# Fitting a nanobody to a charged, helical face of a GNAT acetyltransferase

The chemical problem at this site is that acidic, basic and greasy side chains sit side by side, mostly on helices. A binder has to cover the nonpolar parts without leaving charged groups stripped of water and short of a partner. The target is a GNAT family acetyltransferase from Eubacteriales, possibly just one domain of it, and the binder is a nanobody. All structures and binding outcomes here were computed, not measured.

Target sequence: MNNRKSFYDVSSFYNKKAILKCSFKGMRYQVQGVSKEDDEKVLQADVWPEPFCYEKTPLDFHTVKEFEYSEDGLDKVYGWICEQYEARKDEWDFALKNPLDKAKQMGLM

Starting nanobody: EVQLVESGGGLVQAGGSLRLSCVASGITIGGKRMAWYRQPPGNERDWVATIYKENAIYADSVKGRFTVSRDNAKNTLYLQMNSLEPEDTATYYCWDGRRDIWGQGTLVTVSS

Folding the sequences together gives this model.
Amino acid sequence: MNNRKSFYDVSSFYNKKAILKCSFKGMRYQVQGVSKEDDEKVLQADVWPEPFCYEKTPLDFHTVKEFEYSEDGLDKVYGWICEQYEARKDEWDFALKNPLDKAKQMGLM
Amino acid sequence: EVQLVESGGGLVQAGGSLRLSCVASGITIGGKRMAWYRQPPGNERDWVATIYKENAIYADSVKGRFTVSRDNAKNTLYLQMNSLEPEDTATYYCWDGRRDIWGQGTLVTVSS
């Protein structure tokens, strides 16, 4: 799995409205700050399989979780994404090795 | 609140069959991406099968022996397991991929 420091920090990255977009061995992921009602903010973590980008991958193939908007919340984002990789390793490996079959499963071919 | 409850596990001899059920509440599962995973005793959780709409894909170790299906009227996901082997011994989990929700699992023990 990619290391924790590749997720940066809230003060220098997410406060500046940057979006982390990365991949690891068939798993893609995105982390961003999201404003909710009443100015509450969360860190939104989203994982999905290759081969398509965030926008082209059907919603049903995104796994999404919200975390507290804080440095502690970002540490939990990292832990959760590591857990997603380890718990679903065979699914990520399938997507990496079989991109056409994965696209067909998604209904995009 | 979304809940997934697995059932149908038990003790079976090698070569036998079992059908597992996963009843969902708080969410309609029709058409959605659902999966079965299993965790052998003392080992990591392994992917078994995923269904999305009418399309299913299977891990190599279970292809031809296991079939995933669902009954939309009963909001229930099934795993039909045939030709069971001792290596299939595990706790089997139902999973909702959108919300990362897991059931509590049902134990399957396959004796030789």
């Amino acid at each position: 799995m990619n290391n924790r420091k590749s997720f940066y920090d809230v003060s220098s990255f997410y406060n500046k409205k940057a979006i982390l977009k990365c991949s690891f061995k068939g798993m893609r992921y995105q982390v961003q700050g999201v404003s909710k009602e009443d100015d509450e903010k969360v860190l939104q973590a989203d994982v999905w399989p290759e081969p398509f980008c965030y926008e082209k991958t059907p919603l049903d193939f995104h796994t999404v979780k919200e975390f507290e908007y804080s440095e502690d919340g970002l540490d939990k984002v990292y832990g959760w994404i590591c857990e997603q990789y380890e718990a679903r390793k065979d699914e990520w490996d399938f997507a990496l090795k079989n991109p056409l079959d994965k696209a067909k499963q998604m209904g995009l071919m | 609140e979304v809940q997934l409850v697995e059932s149908g596990g038990g003790l079976v001899q090698a070569g036998g069959s079992l059908r597992l059920s996963c009843v969902a509440s708080g969410i309609t599962i029709g058409g959605k991406r659902m999966a079965w995973y299993r965790q052998p005793p003392g080992n990591e959780r392994d992917w078994v099968a995923t269904i999305y709409k009418e399309n299913a894909i299977y891990a190599d170790s279970v292809k031809g022996r296991f079939t995933v299906s669902r009954d939309n009227a009963k909001n229930t996901l099934y795993l039909q397991m045939n030709s069971l082997e001792p290596e299939d011994t595990a706790t089997y989990y139902c999973w909702d991929g959108r919300r990362d929700i897991w059931g509590q699992g049902t134990l399957v023990t396959v004796s030789s």

Numbering runs sequentially along each chain, without an antibody scheme. Each mutant carried one swap in the nanobody and was compared with the current lead, initially the starting design.

## CDR2 and the flanking loops

The first mutant was N55I in CDR2, where the asparagine only grazed target K104 and Q105. The predicted affinity conferred by N55I exceeded that of the starting design, and it became the current lead. I55 lay against Q105 and hydrogen-bonded to it through its own backbone. Binder T50 gained a similar bond and binder W47 reached target F94, although binder R98 lost a backbone bond with target V64. The loop may simply have seated better against Q105.

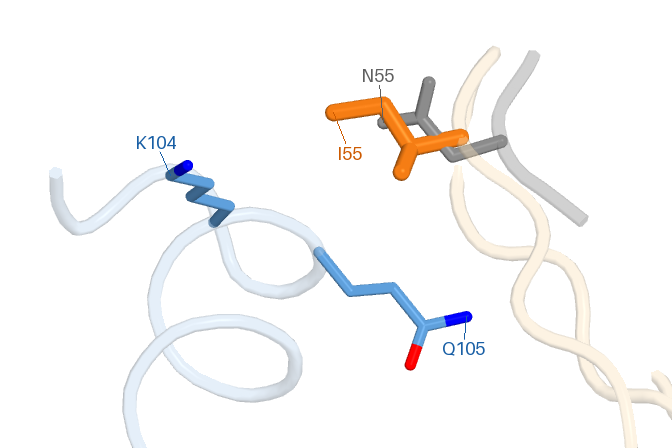
N55I beside target K104 and Q105, with the old side chain in gray, the new one in orange and target residues in blue. Dashes in these pictures mark polar contacts in a single prediction; only those that persist from model to model count as bonds in the text.

K32Y changed a CDR1 lysine that just brushed target D60. Taken on its own, K32Y appeared to disfavor predicted binding. No reliable bound structure emerged, so any reason is a guess, but a positive charge near that aspartate may help even without close contact.

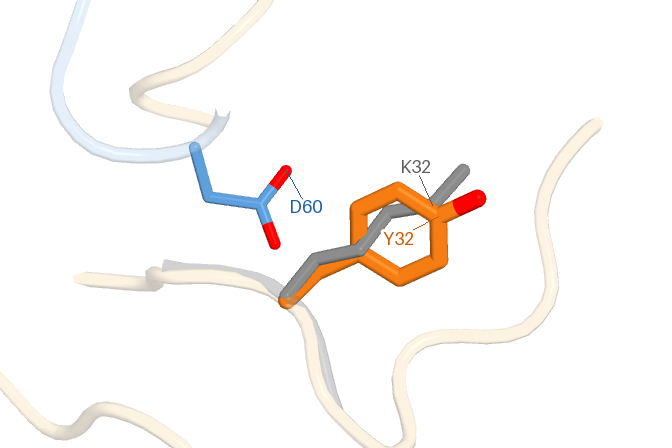
K32Y with target D60.

Y52V replaced a CDR2 tyrosine that rested against target D60, F61, Q105 and M106. Bottom line on Y52V: much poorer predicted binding. The model could not place this mutant with confidence. The tyrosine bridged two separate stretches of the target, and valine was probably too short to do that.

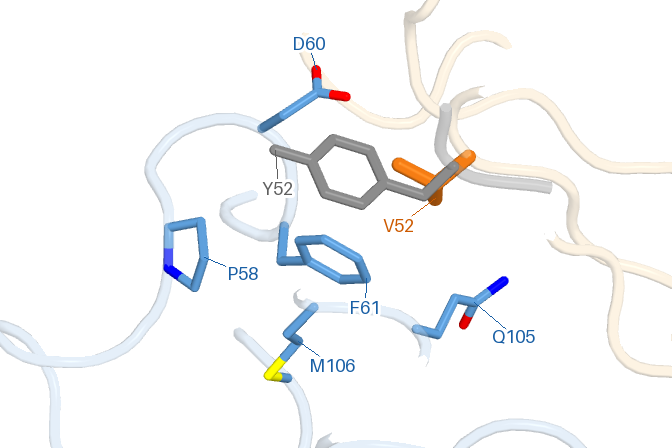
Y52V among target P58, D60, F61, Q105 and M106.

Y52K put a long, flexible cation in place of the same bridging ring. In this model, Y52K appeared to leave the binder worse at binding the target. Its placement was again uncertain. Lysine has reach and could in principle pair with target D60, but it offers no flat surface for target F61 and M106.

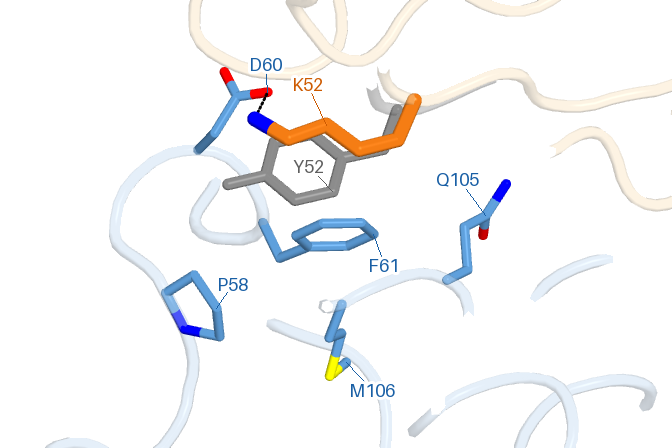
Y52K with target P58, D60, F61, Q105 and M106.

R98Y altered a CDR3 arginine that, in the current lead, hydrogen-bonded to the backbone of target H62. The expected affinity with R98Y trailed that of the lead. There was no dependable complex to inspect, though a stiff ring plausibly cannot follow arginine to a backbone carbonyl.

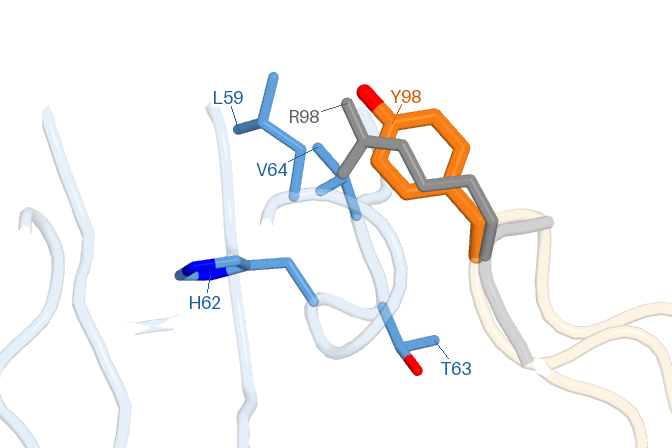
R98Y near target L59, H62, T63 and V64.

## The helices carrying F61, F94 and Q105

I57L rearranged a CDR2 side chain that touched target F94, K102 and Q105. By itself, I57L appeared to favor binding strongly in the prediction, and N55I+I57L became the current lead. L57 kept those neighbors and added target D101. Leucine and isoleucine are isomers, so shape is the likely explanation: branching one carbon farther out may fit better between F94 and the nonpolar stems of the surrounding side chains.

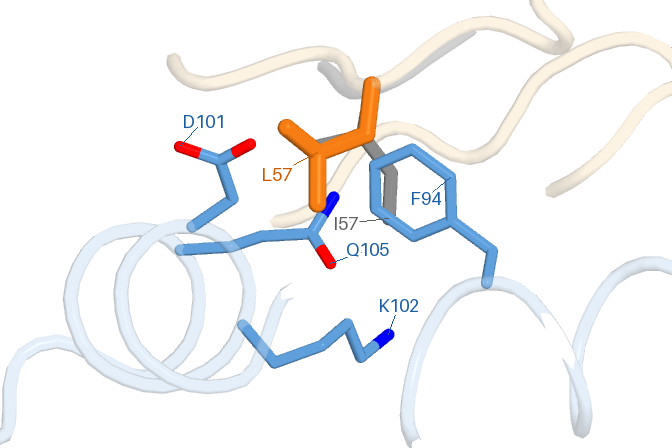
I57L against target F94, D101, K102 and Q105.

I55F brought an aromatic ring to a position where isoleucine now contacted target K104 and Q105, with its backbone bonded to the latter. The bottom line on I55F was far poorer predicted binding. F55 still touched Q105, but the K104 contact and the backbone bond were gone. Binder T50 also lost its bonds to target E91 and Q105, while binder R33 gave up packing with target D60 and gained a salt bridge to E91. The bulky ring probably pushed CDR2 out of position.

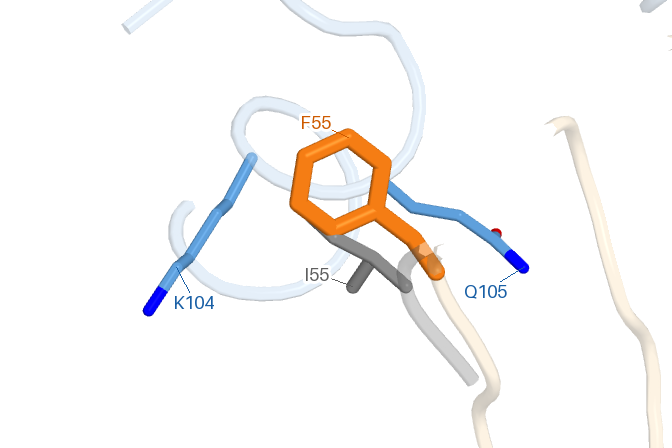
I55F next to target K104 and Q105.

R33K changed a CDR1 arginine that lay against target D60 and F61, hydrogen-bonded to their backbone and to target T63, and sat near the like-charged target R88. In this model, R33K left the binder no better or worse at binding, so the lead stayed. K33 kept the packing and formed a salt bridge with target E91, but it lost the hydrogen bonds and was close to both R88 and target K102. Binder R98 also lost a bond to the target L59 backbone. Gains and losses may have cancelled.

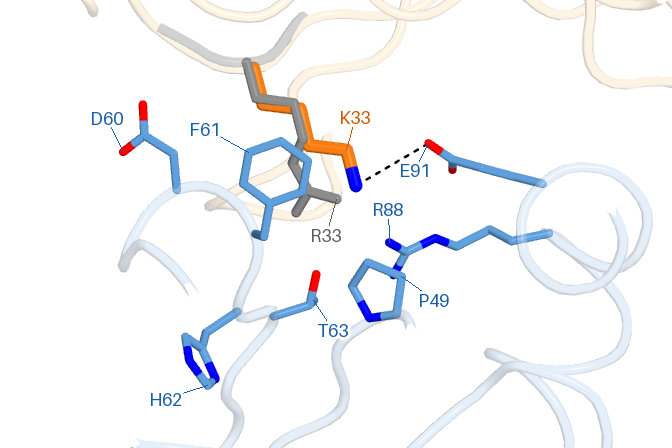
R33K amid target P49, D60, F61, H62, T63, R88 and E91.

Y52N returned to the tyrosine spanning target D60, F61, Q105 and M106, this time with a small amide. The predicted affinity conferred by Y52N fell far short of the current lead's, and no trustworthy docked structure resulted. With nonpolar, charged and polar replacements all losing ground, the broad ring itself seemed to be what this spot needed.

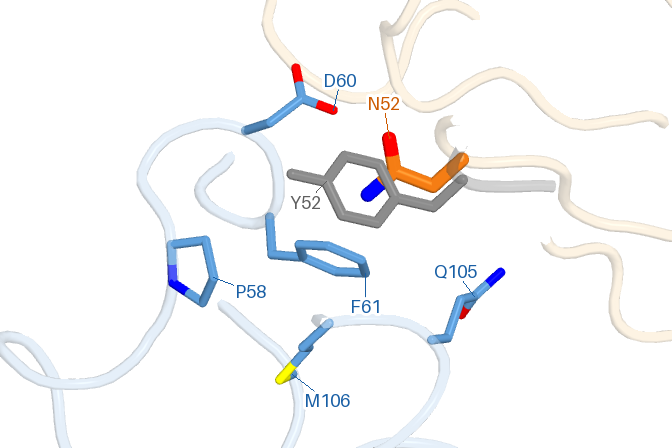
Y52N surrounded by target P58, D60, F61, Q105 and M106.

## CDR3 and the surface around R88 and E91

D100N removed the charge from a CDR3 aspartate that touched target T63 and hydrogen-bonded to target Q84. Taken alone, D100N appeared binding-neutral in the calculation and was not kept. N100 stayed against T63 without the Q84 bond, and binder R98 lost its bond to the target L59 backbone. Neither bond, nor the negative charge, seemed essential.

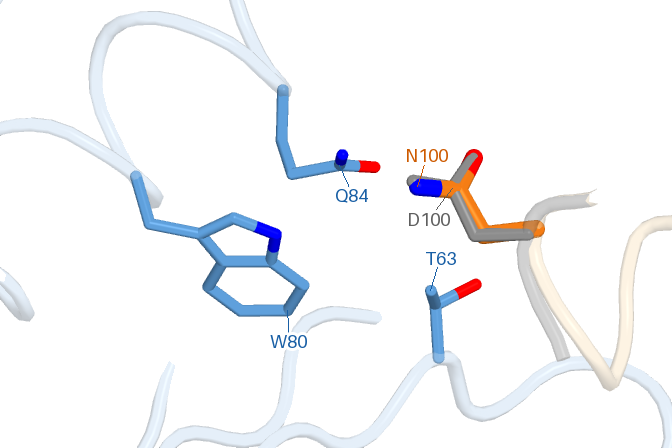
D100N with target T63, W80 and Q84.

R98Y was then tried on the N55I+I57L lead, where the arginine lay along target L59 and bonded to its backbone. Bottom line on R98Y here: much poorer predicted binding. Y98 contacted target L59 and V64 and made a backbone-to-backbone bond with V64, which looked respectable and did not explain the drop. Since other mutants lost the L59 bond harmlessly, arginine's charge or flexibility near target D60 may have mattered more.

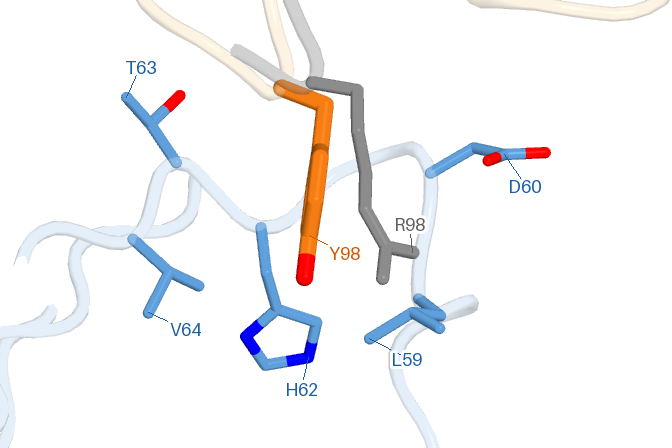
R98Y beside target L59, D60, H62, T63 and V64.

T50S trimmed a methyl group from a CDR2 threonine that bonded to target E91 and, through its backbone, to target Q105. In this model, T50S appeared to leave binding about where it was, and threonine stayed. S50 traded those bonds for a side-chain bond to Q105. Binder R33 shifted too, losing its bond to target T63, pairing with E91 and approaching target K102. This polar network apparently had several comparable arrangements.

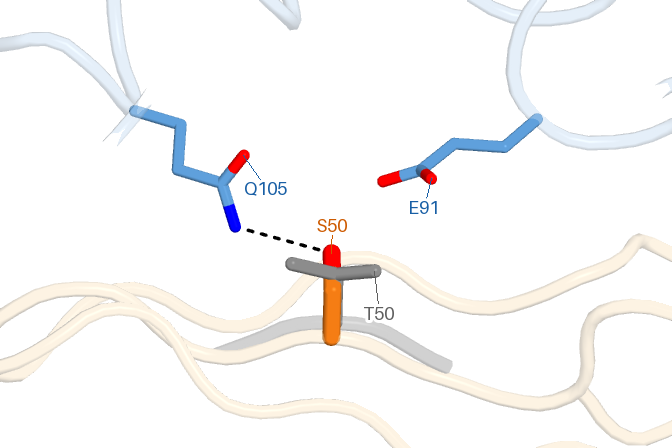
T50S with target E91 and Q105.

Y58L replaced a CDR2 tyrosine that only skimmed target F94. The computed affinity with Y58L roughly equaled that of the current lead, which was retained. Leucine was just as peripheral, and the bond from binder R98 to target L59 disappeared again. A side chain so far out probably had little to contribute either way.

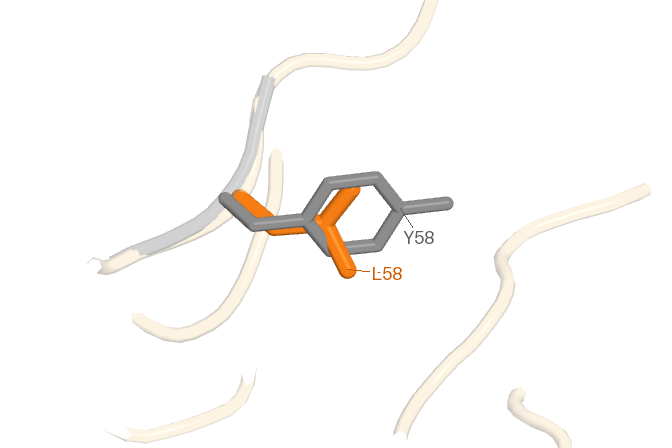
Y58L, with no target residue close enough to be drawn.

W95Y changed a CDR3 tryptophan that leaned on target R88. Taken on its own, W95Y appeared to favor predicted binding by a wide margin, making N55I+I57L+W95Y the current lead. Y95 kept the packing and added a hydrogen bond to R88. Salt bridges appeared from binder R33 to target E91 and from binder E44 to target K89, and binder R98 met target D60, while R33 lost its bond to target T63. Tyrosine likely suited the arginine by offering both a ring and a hydroxyl acceptor, and its smaller size may have let the neighbors settle.

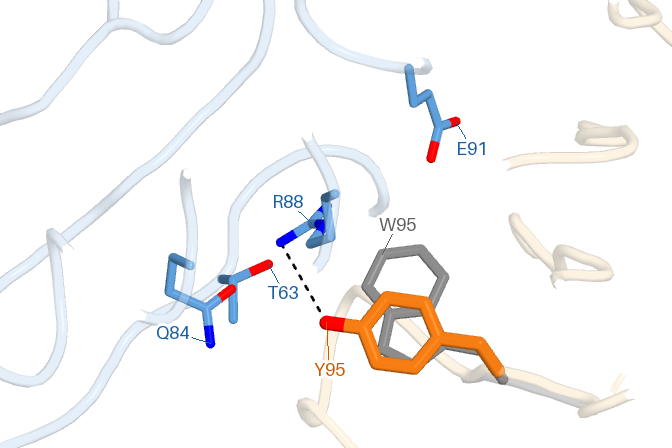
W95Y near target T63, Q84, R88 and E91.

## The contacts at Q105 and D60

I55T made position 55 smaller and more polar. In the current lead, the isoleucine rested on target Q105 and bonded to it through the backbone. Bottom line on I55T: predicted binding essentially unaffected, so isoleucine remained. T55 preserved both interactions, suggesting that a greasy side chain was not required.

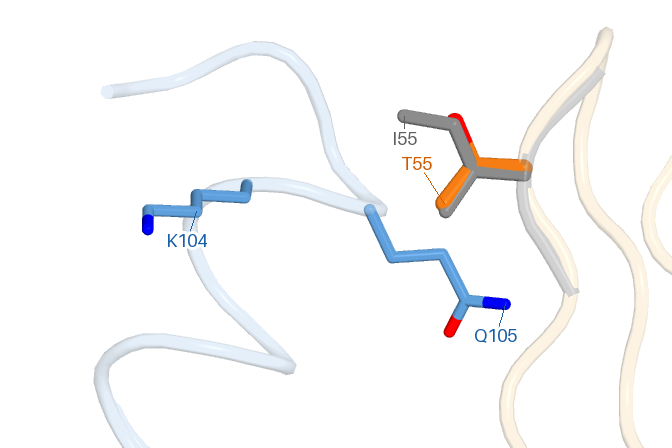
I55T alongside target K104 and Q105.

I55S cut the same Q105-facing isoleucine back further and removed its branch. In this model, I55S left the binder about as good at binding as before, and it was not adopted. S55 kept the contact and the backbone bond, and binder E44 no longer sat close to the like-charged target E86. Isoleucine, threonine and serine all made that backbone bond, whereas asparagine and phenylalanine did not, so loop seating probably mattered more than hydrophobicity.

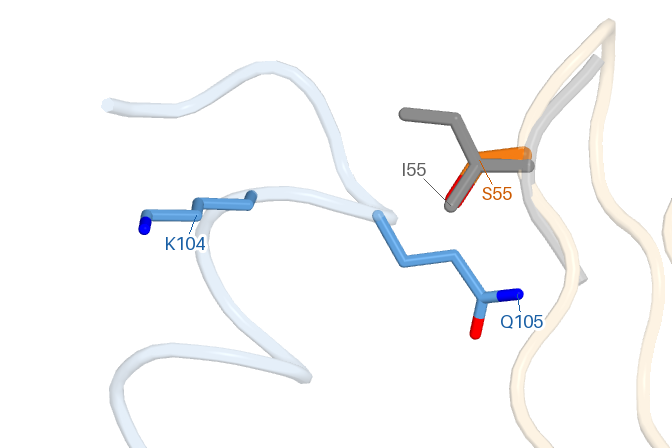
I55S with target K104 and Q105.

R33L removed the charge from the arginine that lay against target D60 and F61, bonded to their backbone and now paired with target E91, still near target R88. The predicted affinity conferred by R33L about matched that of the current lead, which stood. L33 kept the packing and bonded to D60 through its own backbone, shedding both the salt bridge and the repulsion. Binder T50 lost its E91 bond and switched to a side-chain bond with target Q105. Arginine, lysine and leucine all covered D60 and F61, which may be the main job here.

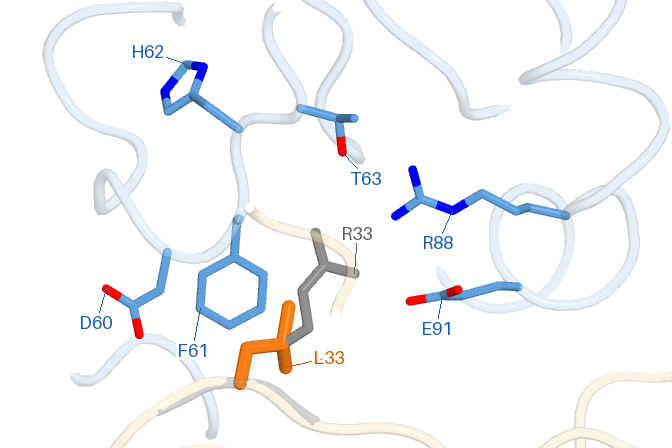
R33L among target D60, F61, H62, T63, R88 and E91.

## What this surface wants

The best design overall was N55I+I57L+W95Y, predicted to bind far better than the start and with a confidently modelled interface.

Final nanobody: EVQLVESGGGLVQAGGSLRLSCVASGITIGGKRMAWYRQPPGNERDWVATIYKEIALYADSVKGRFTVSRDNAKNTLYLQMNSLEPEDTATYYCYDGRRDIWGQGTLVTVSS

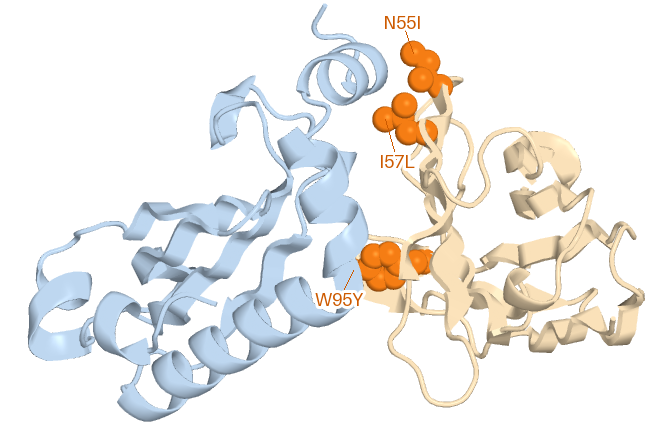
The whole final complex, with the target in pale blue, the binder in pale orange and the side chains that differ from the start as orange spheres.

The predictions favor shaped packing at three binder positions: tyrosine at 52 across target D60, F61, Q105 and M106, leucine at 57 against target F94 and the D101 to Q105 stretch, and tyrosine at 95 giving target R88 a ring and a hydrogen bond. Position 55 did well with isoleucine, threonine or serine, each letting the backbone reach target Q105. Framework residues Y37 and W47 also covered the target helix from R88 to F94, but were never varied.

The predictions argue against replacing the ring at 52, putting phenylalanine at 55, or exchanging K32 or R98 for tyrosine. They tolerated the swaps tried at 33, 50, 58 and 100. Individual hydrogen bonds and salt bridges often came and went with little computed effect, so the model favors getting the fit right before adding more of them.